# Design review: a minibinder against a DUF2931 family protein

Target, a DUF2931 family protein: MRHIWILGISLTLISSLSACDQSEPGLPYQAWRIGFLAPQNMEAWTEQAIVEDVHGHTFYNYESGTVAMVYNPDSASWSRDIGWGKGKYVVGAALPKSVYVRWQSLVERQTYSVTLEIPELARRQMLLQAPALIEAAGSTHNKEYYNAVAVGLAPGGIVRIWITGPGLTAIPMMCVHAQIESIGPSQGQTNGTYAYSRDQLNPVAQAYLKTHTIPYGIWGC

Starting binder: MNVDDVEDVKVPIDEEEGVVSVRAKLDGVYYILDVSKEEYDETDLDDEEIAKDQLQAYIEEFLN

The two are predicted to dock like this:
């Protein structure tokens, strides 16, 4: 009689099926973040952003519209303190594989797109902790994970990525050139109309553009 | 696209800035759908109903 063999096989198969629906084992957090920013005064509008994780899951609706912005009457450089950008959390996902973004440079009146392939070094960084600066309420330093991808969108289609986290100093990871979207803003559906006209931009950005040309070449790559 | 086919709904941990992000899967892809925390806490809808409503609104805006 071989009854024991049949039961052992069935139990093993049942146990292995439940693992297929879980998020990446060993992630030290439940969510990570994608956020968008631009150089000082260089206002941008994200139209679409799509995230893919290393398990091939695709996540829609990550566009932010406006991006995180610092206004400076004298400079269009990247901010000294790169933050998280304006964005959203990705929940129940493995680490990021790629980010697609299509955006409007509101200062240039030019539309760009790019698919950013997230490097393995960036994913390894996202598993690390560092002491965080927490100034509010006189809190002690806590360790925080690098659970945020900050995507900088500059004129000329210059795109930079930093890996950061709460109270952490952002670490630069890559710089690439985006492609021009020749069909124009909103995939041509607005007949060339951008999200904001130049006279609708922040007054500091407007003043900067009255006295400066767009300083191409200062954003890297 | 039929939002009644939405599945695998999750609501993440409470968000800063008064937003709750609802994740839903439809036609093999995930969507992130933001709801104000005030609205989320006051509704009598369950998470799946919230996801369907928000996803319908997203589809209508996208197709506009």
């Amino acid at each position: 009689m071989r009854h024991i063999w049949i039961l052992g096989i069935s139990l093993t198969l049942i146990s292995s099926l439940s693992a297929c629906d879980q998020s990446e084992p060993g992630l030290p957090y439940q969510a990570w973040r994608i956020g968008f920013l631009a150089p000082q005064n260089m206002e941008a509008w994200t139209e679409q952003a799509i995230v893919e994780d290393v398990h091939g899951h695709t996540f829609y609706n990550y566009e932010s519209g406006t991006v995180a912005m610092v206004y400076n009457p004298d400079s269009a450089s990247w901010s000294r303190d790169i933050g998280w950008g304006k964005g959203k959390y990705v929940v129940g996902a493995a680490l990021p594989k790629s980010v697609y973004v299509r955006w409007q440079s509101l200062v240039e009146r030019q539309t760009y797109s790019v698919t950013l392939e997230i490097p393995e070094l960036a994913r390894r960084q996202m598993l690390l902790q560092a002491p965080a600066l927490i100034e509010a309420a006189g809190s002690t330093h806590n360790k925080e994970y690098y659970n945020a991808v900050a995507v900088g969108l500059a004129p000329g289609g210059i795109v930079r990525i930093w890996i950061t986290g709460p109270g952490l100093t952002a670490i630069p990871m890559m710089c690439v050139h985006a492609q021009i979207e020749s069909i124009g803003p909103s995939q041509g559906q607005t007949n060339g109309t951008y999200a904001y006209s130049r006279d609708q931009l922040n007054p500091v950005a407007q003043a900067y553009l009255k006295t400066h040309t767009i300083p191409y070449g200062i954003w890297g790559c | 696209m039929n939002v009644d086919d939405v599945e695998d709904v999750k609501v993440p941990i409470d968000e800063e800035e008064g937003v709750v992000s609802v994740r839903a899967k439809l036609d093999g892809v995930y969507y992130i759908l933001d709801v104000s925390k005030e609205e989320y806490d006051e509704t009598d809808l369950d998470d799946e109903e919230i996801a369907k409503d928000q996803l319908q609104a997203y589809i209508e805006e996208f197709l506009n």

Every structure and effect on binding described here was computed, not measured.

## Ile32Leu

With Ile32Leu in place, the target was predicted to be engaged better than by the starting binder, which had no reliable docked position. Leu32, on the binder's third strand, formed a backbone-to-backbone hydrogen bond with target Tyr60. Its backbone also bonded to target Asn61, and it lay against target Tyr62 and Lys88. Moving the side-chain branch one carbon outward may have helped the strands pair. This design became the current lead.

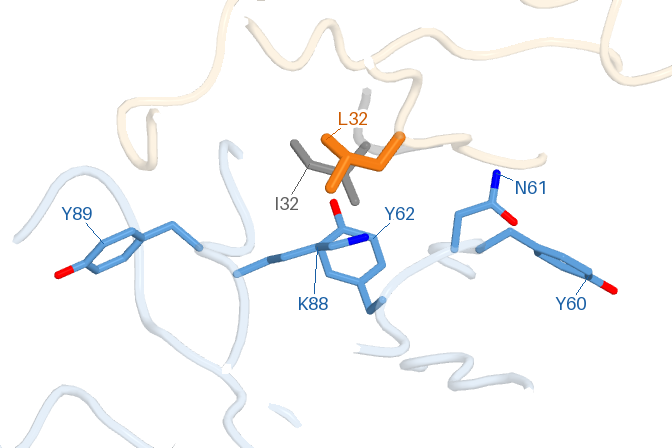
Ile32Leu, with the old side chain gray, the new one orange, and target Tyr60, Asn61, Tyr62, Lys88 and Tyr89 blue. Throughout, dashed lines are the polar contacts of just the one model drawn; the description keeps to bonds found in a majority of the models.

## Ser21Ala

In silico, the Ser21Ala design's affinity declined relative to the current lead. Ser21, on the binder's second strand, had made no consistent target contact, yet the alanine design could not be placed reliably. The contacts did not explain the loss, and serine stayed.

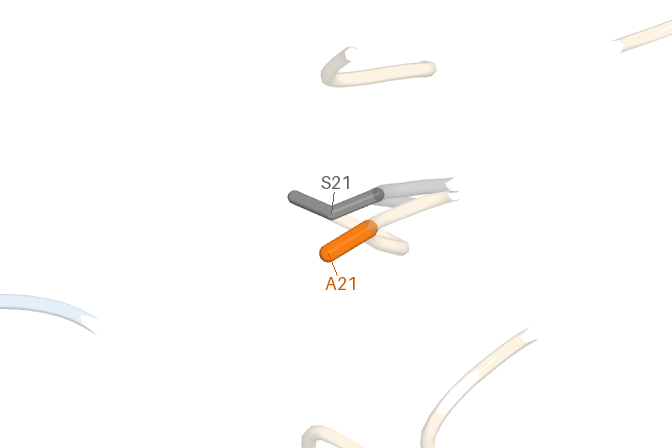
Ser21Ala, with no target residue near enough to draw.

## Glu16His

When Glu16His was modeled, the complex was destabilized relative to the current lead. Glu16 sat in a binder loop with no lasting hold on the target, and histidine left the binding mode uncertain. The edit removed a negative charge, but no contact accounted for the result. It was dropped.

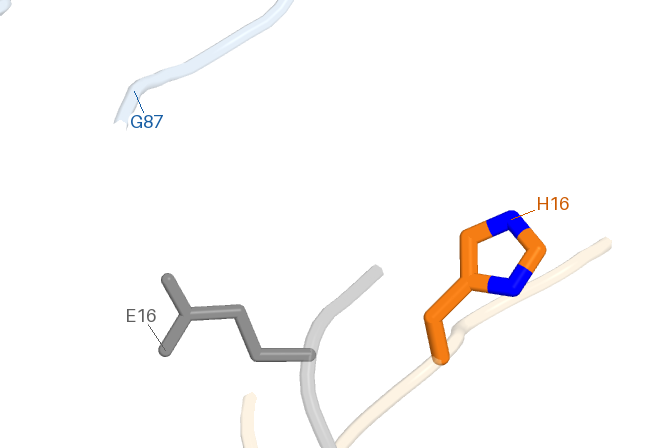
Glu16His overlaid on the earlier design's pose, near target Gly87.

## Leu32Tyr

In a word, the prediction for Leu32Tyr against the current lead was worse. The binder's leucine had paired with target Tyr60 and rested on target Tyr62 and Lys88, whereas tyrosine gave no dependable complex. A rigid ring was perhaps too bulky where the strands met. Leucine was retained.

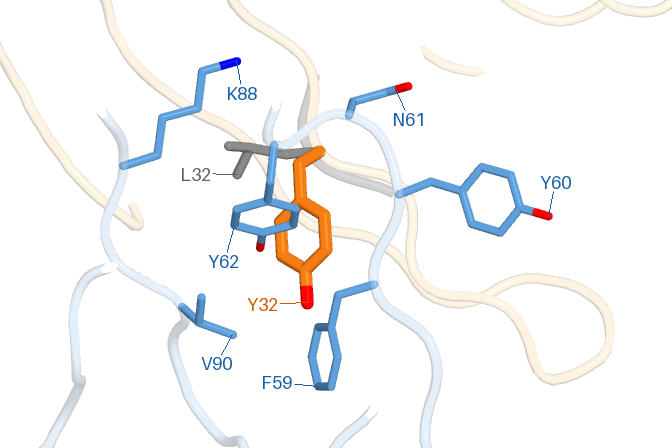
Leu32Tyr overlaid on the earlier design's pose, among target Phe59, Tyr60, Tyr62 and Lys88.

## Tyr58Leu

With Tyr58Leu in place, predicted engagement was far worse than for the current lead. Tyr58, on the binder's second helix, had both leaned on target Asn61 and hydrogen-bonded to it. Leucine's side chain cannot form such a bond, and the design lost its defined placement, suggesting that this arrangement of the complex relied on the contact. The edit was discarded.

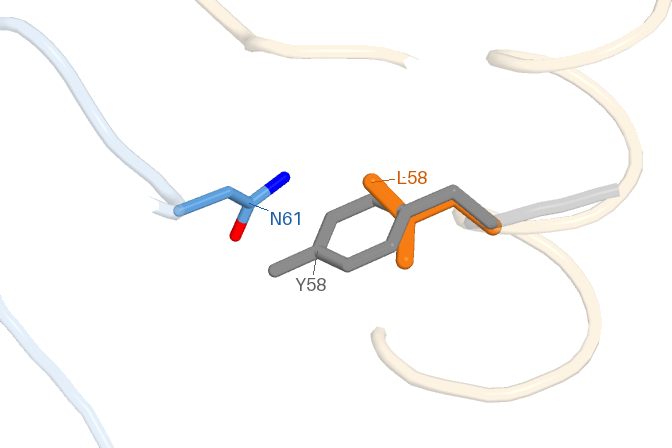
Tyr58Leu overlaid on the earlier design's pose, beside target Asn61.

## Leu32Phe

The Leu32Phe design's computed affinity fell far below that of the current lead. The binder's pairing with target Tyr60 and packing against target Tyr62 and Lys88 gave way to an uncertain model. Phenylalanine lacks tyrosine's hydroxyl, so the ring itself was the likely problem in both designs. Leucine stayed.

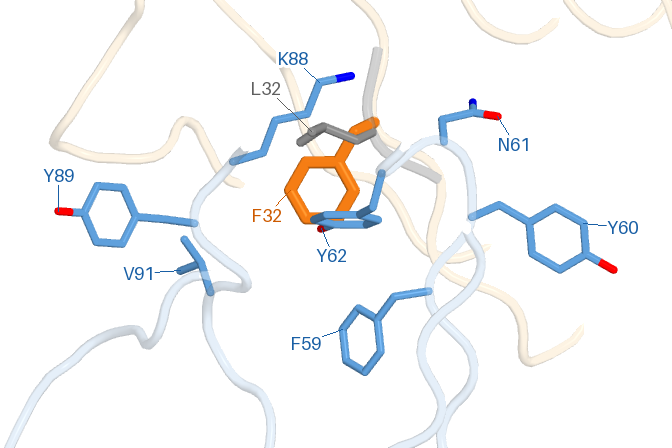
Leu32Phe overlaid on the earlier design's pose, among target Phe59, Tyr60, Tyr62 and Lys88.

## Arg23Asn

When Arg23Asn was modeled, the complex was greatly destabilized compared with the current lead. Arg23 had reached from the binder's second strand to hydrogen-bond with the backbone of target Val91. Asparagine can also donate hydrogen bonds but was probably too short to span the gap, and no clear binding mode emerged. Arginine was kept.

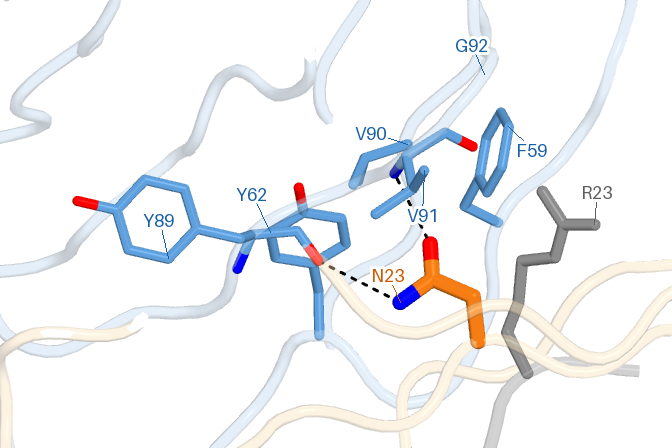
Arg23Asn, with target Phe59, Tyr89, Val90, Val91 and Gly92.

## Pro12Tyr

Summed up briefly, Pro12Tyr was predicted to be far better than the current lead. Pro12, on the binder's first strand, had touched only target Val91, while tyrosine covered target Gln30, Ala31, Tyr89 and Val91. The broad ring probably suited this partly nonpolar patch, and removing proline may also have favored regular strand geometry.

The binder shifted as well. Its Asp14 gained a hydrogen bond to target Tyr89, and its Arg23 settled against target Val91. Its Leu32 picked up target Phe59 while giving up the bond to target Asn61 and the contact with target Tyr62. The edit joined Ile32Leu in the current lead.

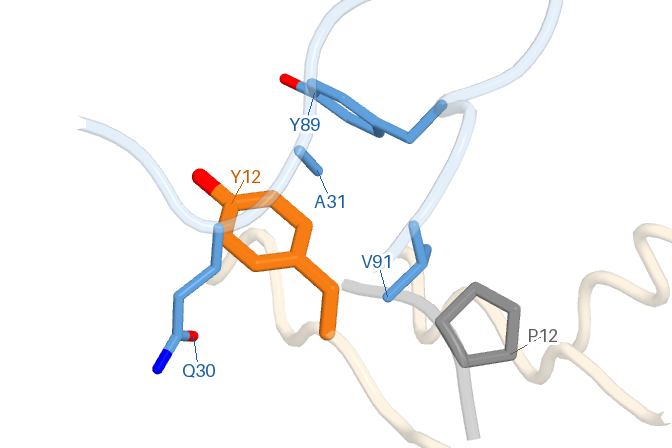
Pro12Tyr, with target Gln30, Ala31, Tyr89 and Val91.

## Leu32Lys

With Leu32Lys in place, the target was expected to be engaged far more weakly than by the current lead. Binder Leu32 had been nestled among target Phe59, Tyr60, Asn61 and Val90, its backbone bonded to target Tyr60 and Lys88. Lysine yielded no trustworthy placement, plausibly because it put a positive charge in a largely nonpolar site beside target Lys88. The edit was rejected.

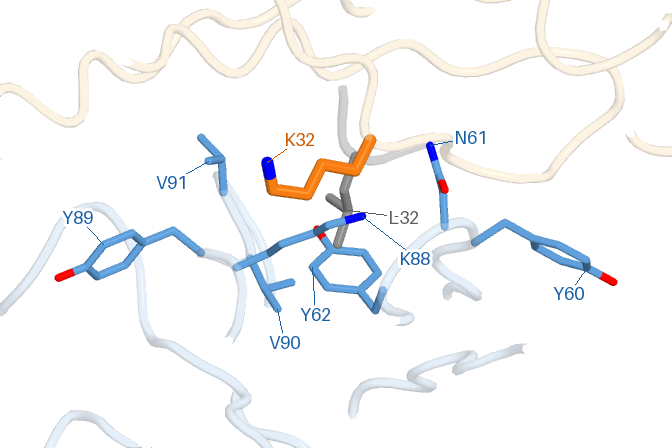
Leu32Lys, with target Tyr60, Asn61, Lys88 and Val90.

## Tyr12Glu

In silico, the Tyr12Glu design's affinity dropped steeply from the current lead. The binder's ring had spanned target Gln30, Ala31, Tyr89 and Val91, but with glutamate the docking became unreliable. A carboxylate is costly to remove from water and probably made a poor substitute for a flat aromatic face. Tyrosine remained.

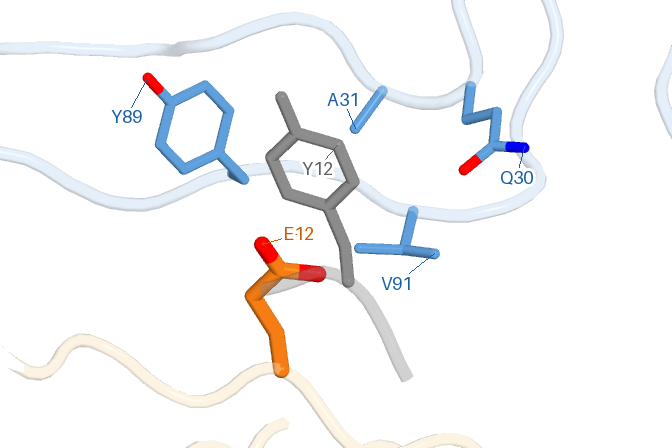
Tyr12Glu, with target Gln30, Ala31, Tyr89 and Val91.

## Ser21Ala on Pro12Tyr/Ile32Leu

When Ser21Ala was modeled on the current lead, the complex was stabilized. Binder Ser21 had only grazed target Tyr89 and Val91, whereas alanine sat against target Tyr89. The same edit had hurt before Pro12Tyr, so the intervening shift had probably brought this position to where a methyl group could use the target's ring. The current lead became Pro12Tyr/Ser21Ala/Ile32Leu.

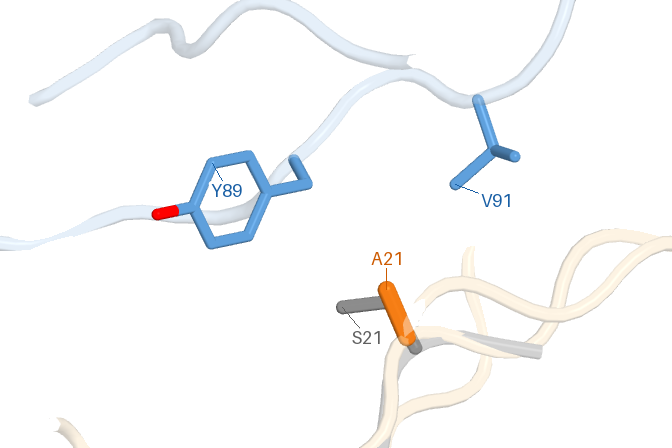
Ser21Ala, with target Tyr89 and Val91.

## Tyr12His

In a word, the prediction for Tyr12His against the current lead was neutral. Histidine kept the contacts with target Ala31, Tyr89 and Val91 but not Gln30. Elsewhere, binder Phe62 met target Glu63, and binder Leu63 met target Tyr62. A smaller aromatic ring apparently sufficed, though those additions may have offset a loss. The current lead kept tyrosine.

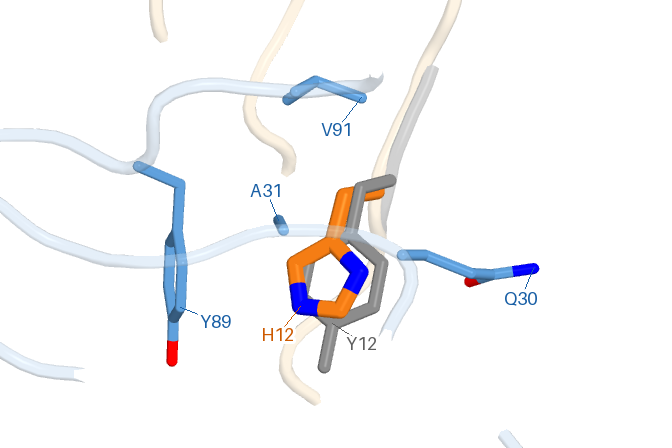
Tyr12His, with target Gln30, Ala31, Tyr89 and Val91.

## Tyr58Val

With Tyr58Val in place, modeled engagement was better than for the current lead. By this stage binder Tyr58 rested on target Tyr62 and no longer bonded to target Asn61. Valine preserved that packing, and binder Leu63 also reached target Tyr62, perhaps because the smaller side chain left room.

Tyr58Leu had been tried while the hydrogen bond still existed, which could explain the contrast, although leucine and valine were never compared in the same background. Tyr58Val was carried forward.

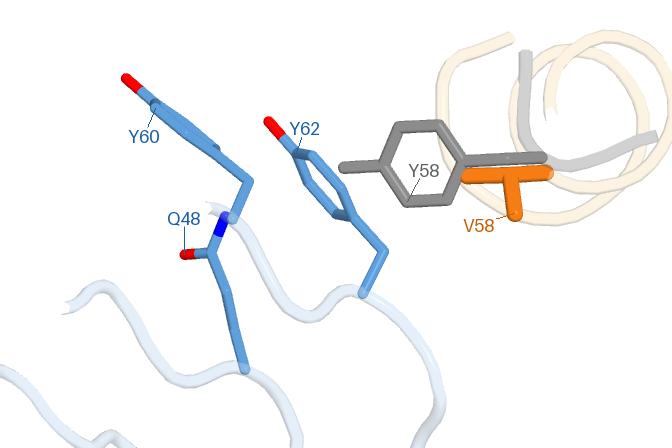
Tyr58Val, with target Gln48, Tyr60 and Tyr62.

## Leu32Val

The Leu32Val design's computed affinity declined relative to the current lead. Valine kept the backbone pairing with target Tyr60 and the packing on target Lys88, but traded target Phe59 and Val90 for Tyr62. Its other backbone bond moved from target Lys88 to Asn61. Binder Tyr31, Val58 and Phe62 all lost touch with target Tyr62, and Val58 met target Asn61 instead. Like isoleucine, valine branches next to the backbone, a shape that seemed to fit less well. Leucine was kept.

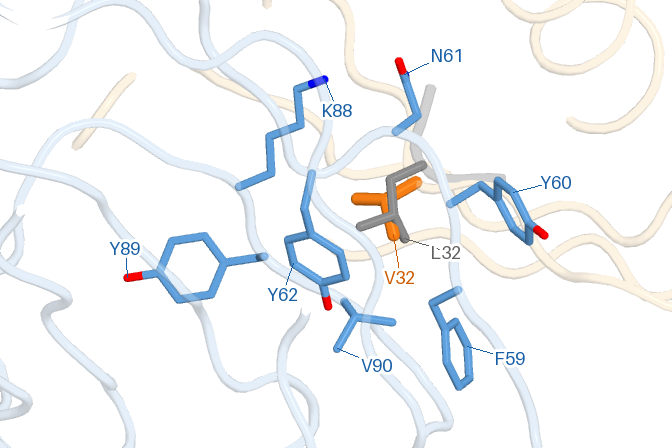
Leu32Val, with target Phe59, Tyr60, Asn61, Tyr62, Lys88 and Val90.

## Ala21Gly

When Ala21Gly was modeled, the complex was strongly destabilized relative to the current lead. Glycine lost alanine's contact with target Tyr89, and the binder moved. Its Asp14 no longer bonded to target Tyr89, its Tyr31 left target Tyr62, and its Leu32 left target Phe59 while gaining a backbone bond to target Asn61. The missing methyl group and glycine's flexibility may both have loosened the strand. Alanine stayed.

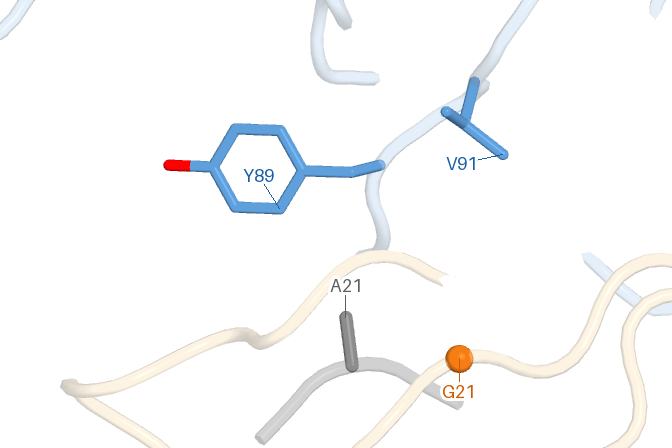
Ala21Gly, with target Tyr89 and Val91.

## Pro12Tyr/Ser21Ala/Ile32Leu/Tyr58Val

The best design combined these four edits. It had a confidently modeled interface and was predicted to bind far better than the starting binder.

Final binder: MNVDDVEDVKVYIDEEEGVVAVRAKLDGVYYLLDVSKEEYDETDLDDEEIAKDQLQAVIEEFLN

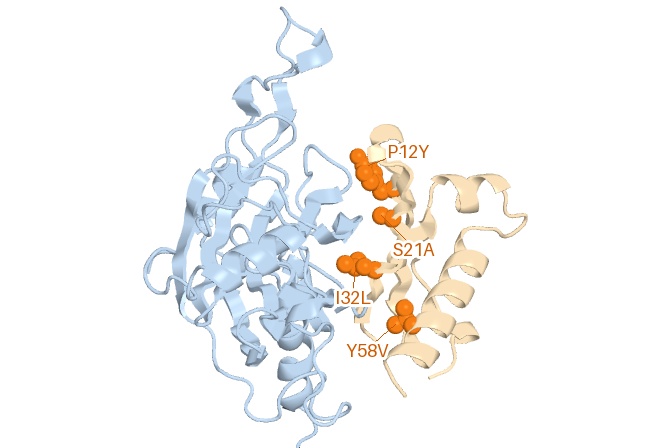
The final complex, with the target pale blue, the binder pale orange and the side chains that differ from the start as orange spheres.

## What this target wants from a binder

The predictions favored strand pairing, with the backbone of binder Tyr30 bonded to target Thr58 and Tyr60, and that of binder Leu32 to target Tyr60. Leucine was the best side chain tried at position 32, fitting against target Phe59, Lys88 and Val90.

Around target Tyr89 and Val91, they favored an aromatic ring at binder position 12, alanine at 21 once Tyr12 was present, and arginine's long reach at 23. Binder Asp14, never edited, added a hydrogen bond to target Tyr89. Target Tyr62 was met by binder Tyr31, Val58, Phe62 and Leu63, with compact valine preferred over tyrosine at 58.

On the binder, the models argued against aromatic or beta-branched residues or lysine at 32, proline or glutamate at 12, and glycine at 21. Histidine at 16, asparagine at 23 and leucine at 58 also fared poorly, but were tried only before the binder shifted. As Ser21Ala showed, an edit's predicted effect could reverse once the pose changed.